Scientist: What surface of the target does the binder cover? The target is a PUB domain-containing protein from Chlamydomonadales, possibly just one domain of it, and the binder is a nanobody.

Target: MGYGGYVSAKLPPAKPSEVEAAVQAVKSMEAVEMIHKLVYNCAVQPKEDKYRKVRLANPKVKAILGDTPGAVDAMTALGWSLEEADGEPVLVVPAGKFLNMQQVRVVEAARDKLAKELKDAQRHNNASSLLA

Starting binder: QVKLEESGGGLVQAGGSLRLSCAASGRTLSTYDVGWFRQTPGKERELVAAISSDGGYIHYADSVKGRFTISRDNAKSTVYLQMNSLKPEDTAVYYCAAAENPYSYDYWGPGTQVTVSS

Colleague: It covers a patch of helix, strand and loop, mainly using CDR2 and CDR3. Numbering is sequential along each chain, without an antibody scheme. All structures and binding effects here are model predictions, and experiments might show otherwise.

Scientist: Does P102D impair the starting design's binding?

Colleague: Yes, predicted binding is impaired. The binder's Pro102, in CDR3, rests against the target's Asn58 and hydrogen-bonds to its Arg55, backbone to backbone. With aspartate, no reliable pose emerges. Proline's rigid ring may hold the loop in shape for that bond.

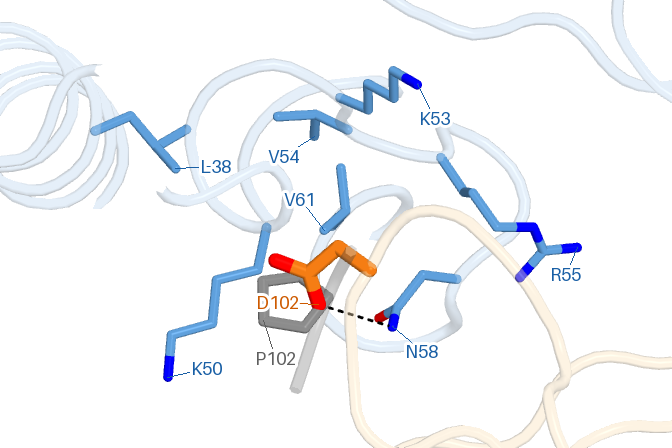
P102D near the target's Leu38, Arg55 and Asn58, with the old side chain gray, the new one orange and target residues blue. Each close-up shows one of several predicted models, with close polar atoms joined by dashes; some don't hold up in repeat predictions, and the text doesn't count them.

Scientist: How would you classify H59E?

Colleague: As affinity-reducing in the model. The binder's His59, in CDR2, lies against the target's Ala57 and Lys62. Glutamate might seem a natural partner for lysine, but the placement becomes uncertain, so the ring's packing may matter more.

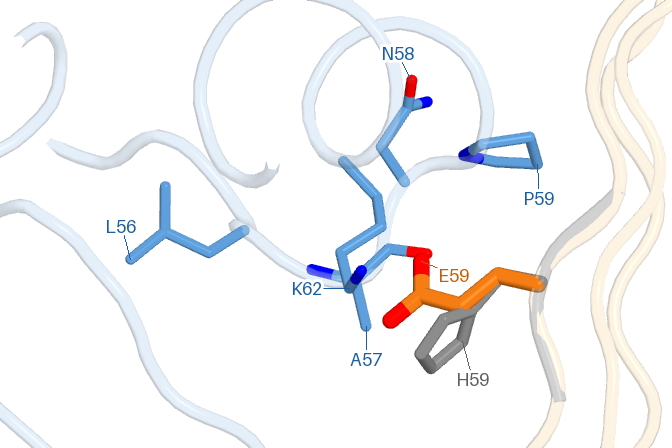
H59E laid onto the earlier pose, near the target's Ala57 and Lys62.

Scientist: Does Y57R enhance binding?

Colleague: No, it is predicted to reduce it. The binder's Tyr57, also in CDR2, covers the target's Pro59, Lys60 and Ala63. Arginine yields no dependable pose, perhaps because it trades a flat ring for positive charge beside a lysine.

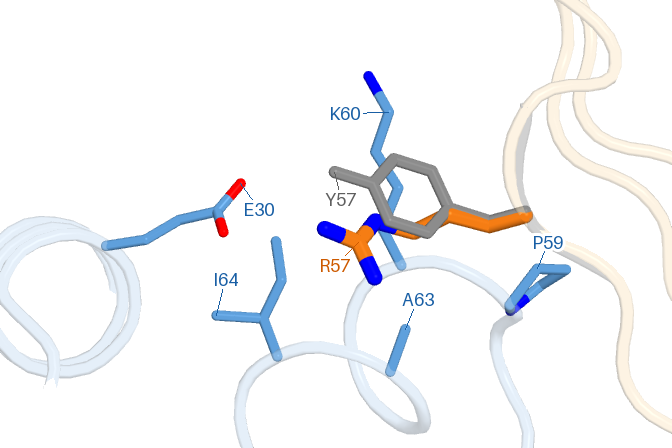
Y57R laid onto the earlier pose, near the target's Pro59, Lys60 and Ala63.

Scientist: Is the Y57Q candidate a better binder than the starting design?

Colleague: No, it is expected to be poorer. Glutamine adds no charge, yet its pose is also uncertain. That suggests the lost ring matters, since proline, alanine and lysine's carbon chain offer mostly nonpolar surface.

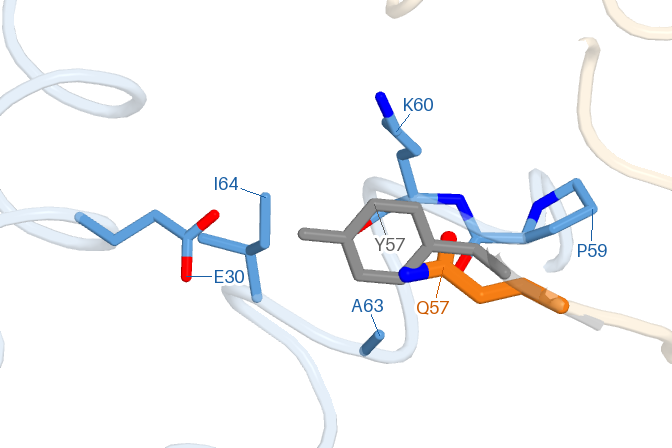
Y57Q near the target's Pro59, Lys60 and Ala63.

Scientist: Is S52K tolerated without loss of affinity?

Colleague: No, predicted affinity drops. The binder's Ser52, in CDR2, only grazes the target's Pro59. The lysine variant has no convincing placement, possibly because a long side chain crowds this spot.

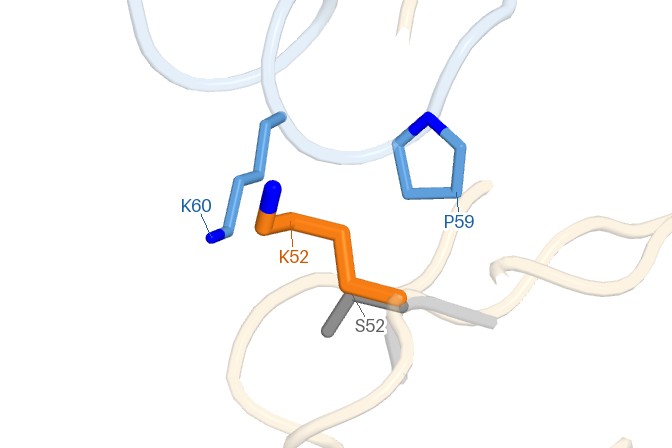
S52K laid onto the earlier pose, near the target's Pro59 and Lys60.

Scientist: How does Y103Q fare?

Colleague: Worse, in the model. The binder's Tyr103, in CDR3, nestles against the target's Leu38, Lys50, Tyr51 and Val54 and hydrogen-bonds to its Asn41. Glutamine can form hydrogen bonds but probably cannot replace that broad packing, and the pose becomes doubtful.

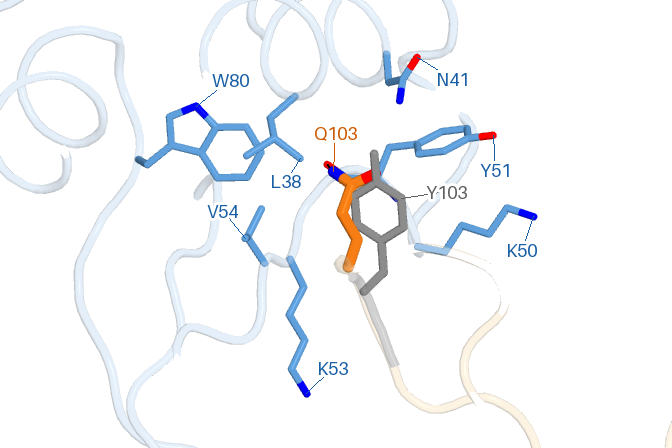
Y103Q near the target's Leu38, Asn41, Tyr51 and Val54.

Scientist: Does P102I impair binding?

Colleague: Yes, by prediction. Isoleucine is nonpolar like proline, yet no trustworthy pose preserves the backbone bond to the target's Arg55. With aspartate also worse, proline's shape looks like the useful property.

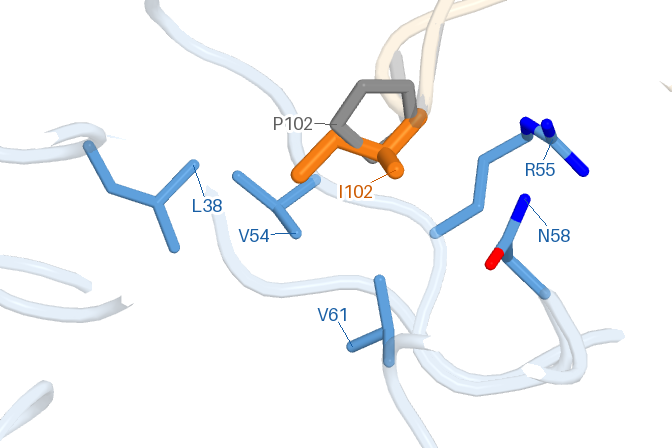
P102I near the target's Val54, Arg55 and Asn58.

Scientist: Is Y103N affinity-enhancing, affinity-reducing or neutral?

Colleague: Affinity-reducing, as computed, with no settled pose. Asparagine is shorter than glutamine and seems unlikely to span the site from the target's Val54 to its Asn41 as tyrosine does.

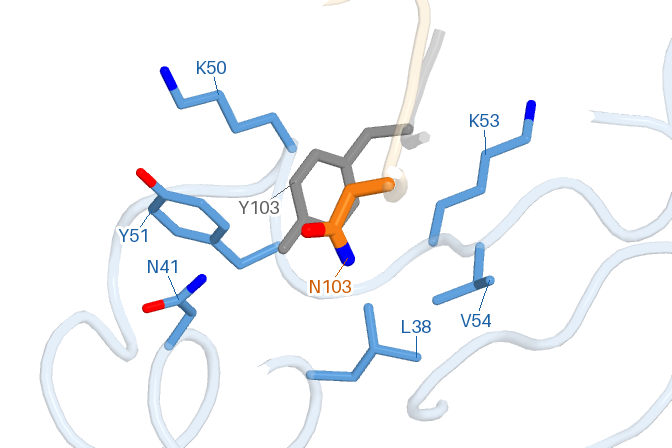
Y103N near the target's Leu38, Asn41 and Val54.

Scientist: Does Y103L enhance binding?

Colleague: No, modelled binding falls and the placement is unclear. Leucine could suit the target's Leu38 and Val54, but it lacks tyrosine's reach and cannot offer a side-chain hydrogen bond to Asn41. Nonpolar character alone appears insufficient.

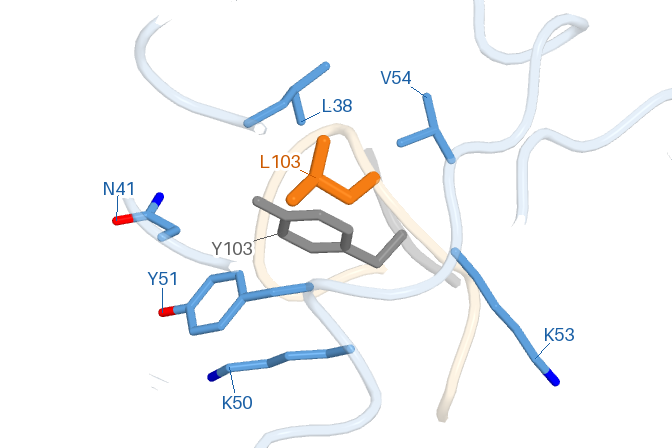
Y103L near the target's Leu38, Asn41 and Val54.

Scientist: Is the Y103W candidate a better binder than the starting design?

Colleague: No, it is predicted to be poorer. Tryptophan is aromatic too, but gives no reliable pose. It may be too wide for the space by the target's Leu38 and Tyr51, and it has no hydroxyl for Asn41.

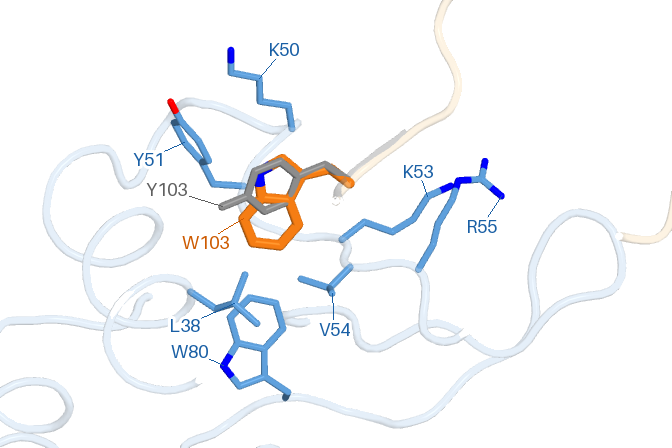
Y103W laid onto the earlier pose, near the target's Leu38, Tyr51 and Val54.

Scientist: Is Y105R tolerated without loss of affinity?

Colleague: Yes, and predicted affinity even improves. The binder's Tyr105, in CDR3, leans on the target's Arg55, whereas the new arginine makes no persistent target contact, so the contacts don't explain the gain. This candidate becomes the best design so far, and Y105R is carried forward.

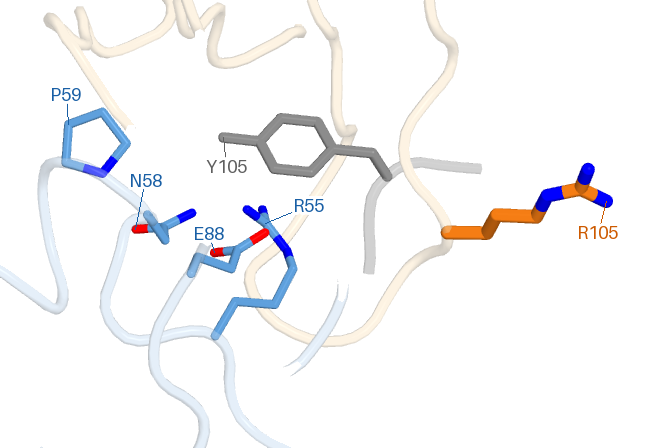
Y105R near the target's Arg55 and Glu88.

Scientist: How does N101L fare against that design?

Colleague: Far worse, in the prediction. The binder's Asn101, in CDR3, makes a backbone hydrogen bond to the target's Arg55. Leucine could in principle keep it, yet the pose becomes uncertain. A small polar side chain may help shape the loop.

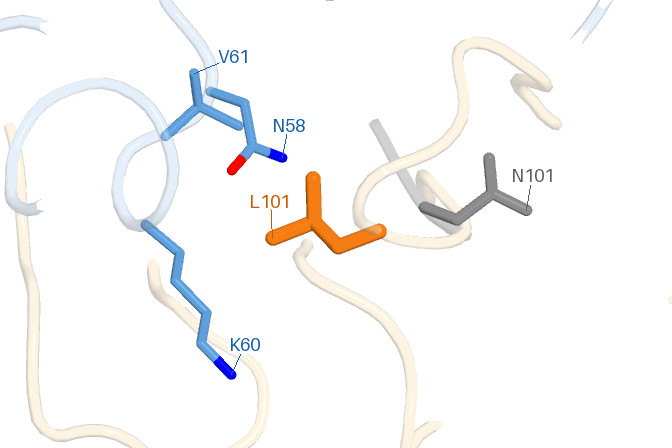
N101L near the target's Asn58, Lys60 and Val61.

Scientist: Does S52I impair binding?

Colleague: Yes, predicted binding is severely impaired. In this design the binder's Ser52 sits against the target's Pro59, and isoleucine leaves no credible pose. As with lysine, extra bulk is a plausible cause.

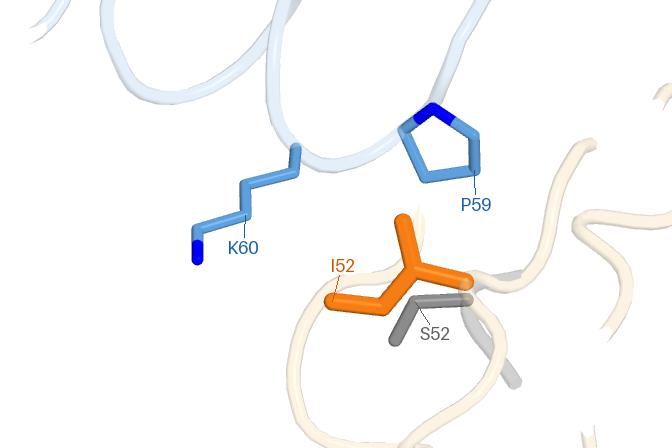
S52I laid onto the earlier pose, near the target's Pro59 and Lys60.

Scientist: How would you classify Y57F?

Colleague: As strongly affinity-enhancing in the model. The binder shifts, and its Phe57 keeps the target's Lys60 and Ala63, leaves Pro59, and reaches Glu30 and Ile64. Dropping the hydroxyl while keeping the ring may allow a snugger fit against the helix.

Elsewhere, the binder's Asp33 gives up its hydrogen bond to the target's Asn58 and its contact with Pro59, settling against Lys60. The binder's Ser52 also leaves Pro59, while its framework residues Phe37 and Leu47 meet the target's Pro59 and Lys62, respectively. The gain may reflect this whole rearrangement. Y57F joins Y105R in the best design so far.

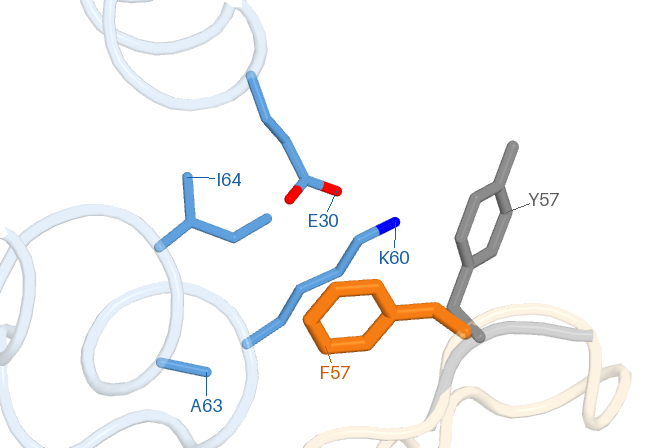
Y57F with the old binder laid onto the new pose, near the target's Glu30, Lys60, Ala63 and Ile64.

Scientist: Does R105F enhance binding?

Colleague: No, it sharply reduces predicted binding. In the shifted pose, the binder's Arg105 lies against the target's Arg55 and Asp86, while phenylalanine gives no secure placement. Arginine outperforms both aromatics tried here, perhaps because its charge suits the nearby acidic residues.

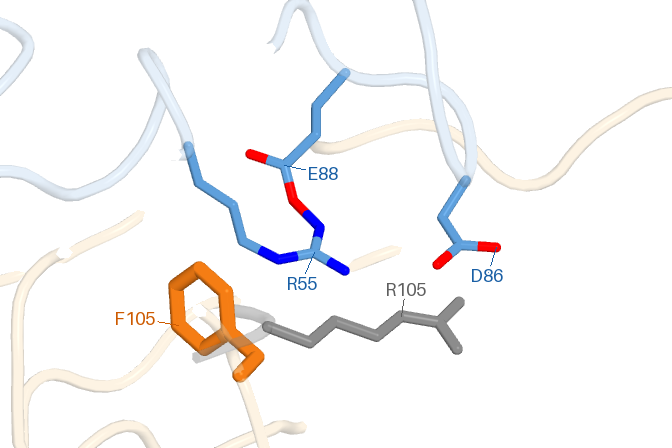
R105F near the target's Arg55, Asp86 and Glu88.

Scientist: Is the N101D candidate a better binder than the best design so far?

Colleague: No, they are predicted to be on par. The binder's Asn101 now makes its backbone hydrogen bond to the target's Asn58, and aspartate keeps it. Unlike leucine, aspartate is polar and closely matches asparagine's shape, which may explain the tolerance. The substitution is not carried forward.

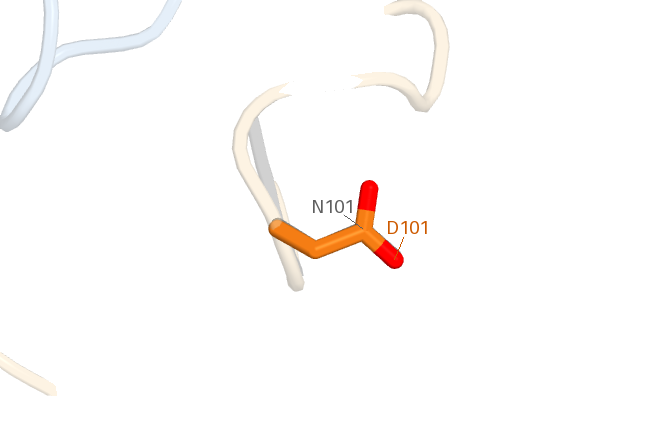
N101D, with no target residue close enough to be drawn.

Scientist: Is Y103L tolerated in the shifted design?

Colleague: No, predicted affinity falls steeply. The binder's Tyr103 retains its packing and its bond to the target's Asn41 here, and also makes a backbone hydrogen bond to Arg55. Leucine again yields no dependable pose, suggesting that tyrosine anchors both arrangements.

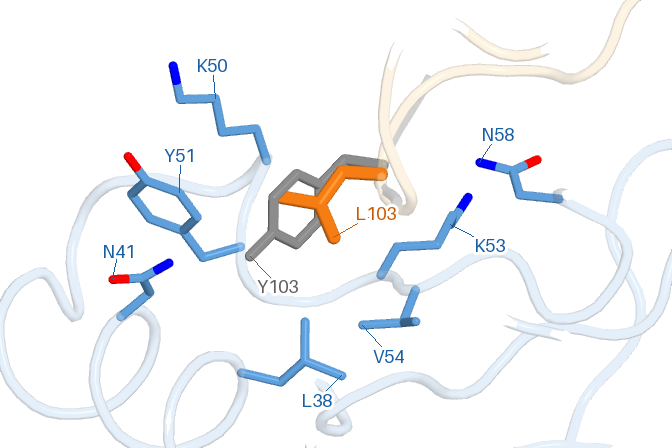
Y103L laid onto the earlier pose, near the target's Leu38, Asn41, Tyr51 and Val54.

Scientist: Which design is best overall?

Colleague: The one carrying Y105R and Y57F. It is predicted to bind far better than the start, and its modelled interface is well defined.

Final binder: QVKLEESGGGLVQAGGSLRLSCAASGRTLSTYDVGWFRQTPGKERELVAAISSDGGFIHYADSVKGRFTISRDNAKSTVYLQMNSLKPEDTAVYYCAAAENPYSRDYWGPGTQVTVSS

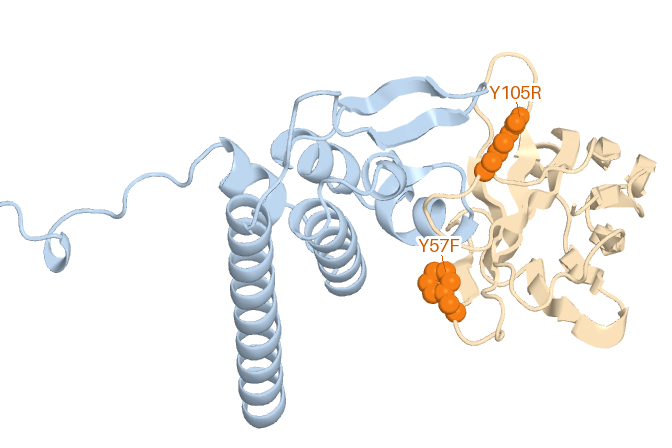
The whole final complex, with the target pale blue, the binder pale orange and side chains that differ from the start as orange spheres.

Scientist: What does this target want from a binder?

Colleague: The predictions favor a CDR3 with Tyr103 packed against the target's Leu38, Lys50, Tyr51 and Val54 and bonded to its Asn41. Beside it, they favor a rigid Pro102, which touches the target's Leu38 and Val61 and makes backbone bonds to Arg55 and Asn58. Binder position 101 suits asparagine or aspartate, and 105 suits arginine.

In CDR2, they favor phenylalanine at 57 against the target's Lys60, Ala63 and Ile64, with His59 and Ser52 retained. The binder's framework Phe37 and Leu47 add nonpolar packing, and its Trp108 hydrogen-bonds to the target's Glu88, though these go untested by substitution.

In the binder, the predictions argue against replacing Pro102 or Tyr103, and against leucine at 101, aromatics at 105, arginine or glutamine at 57, glutamate at 59 and bulk at 52. The reasons remain inferences, since those substitutions leave no reliable pose to inspect, apart from the original Tyr105.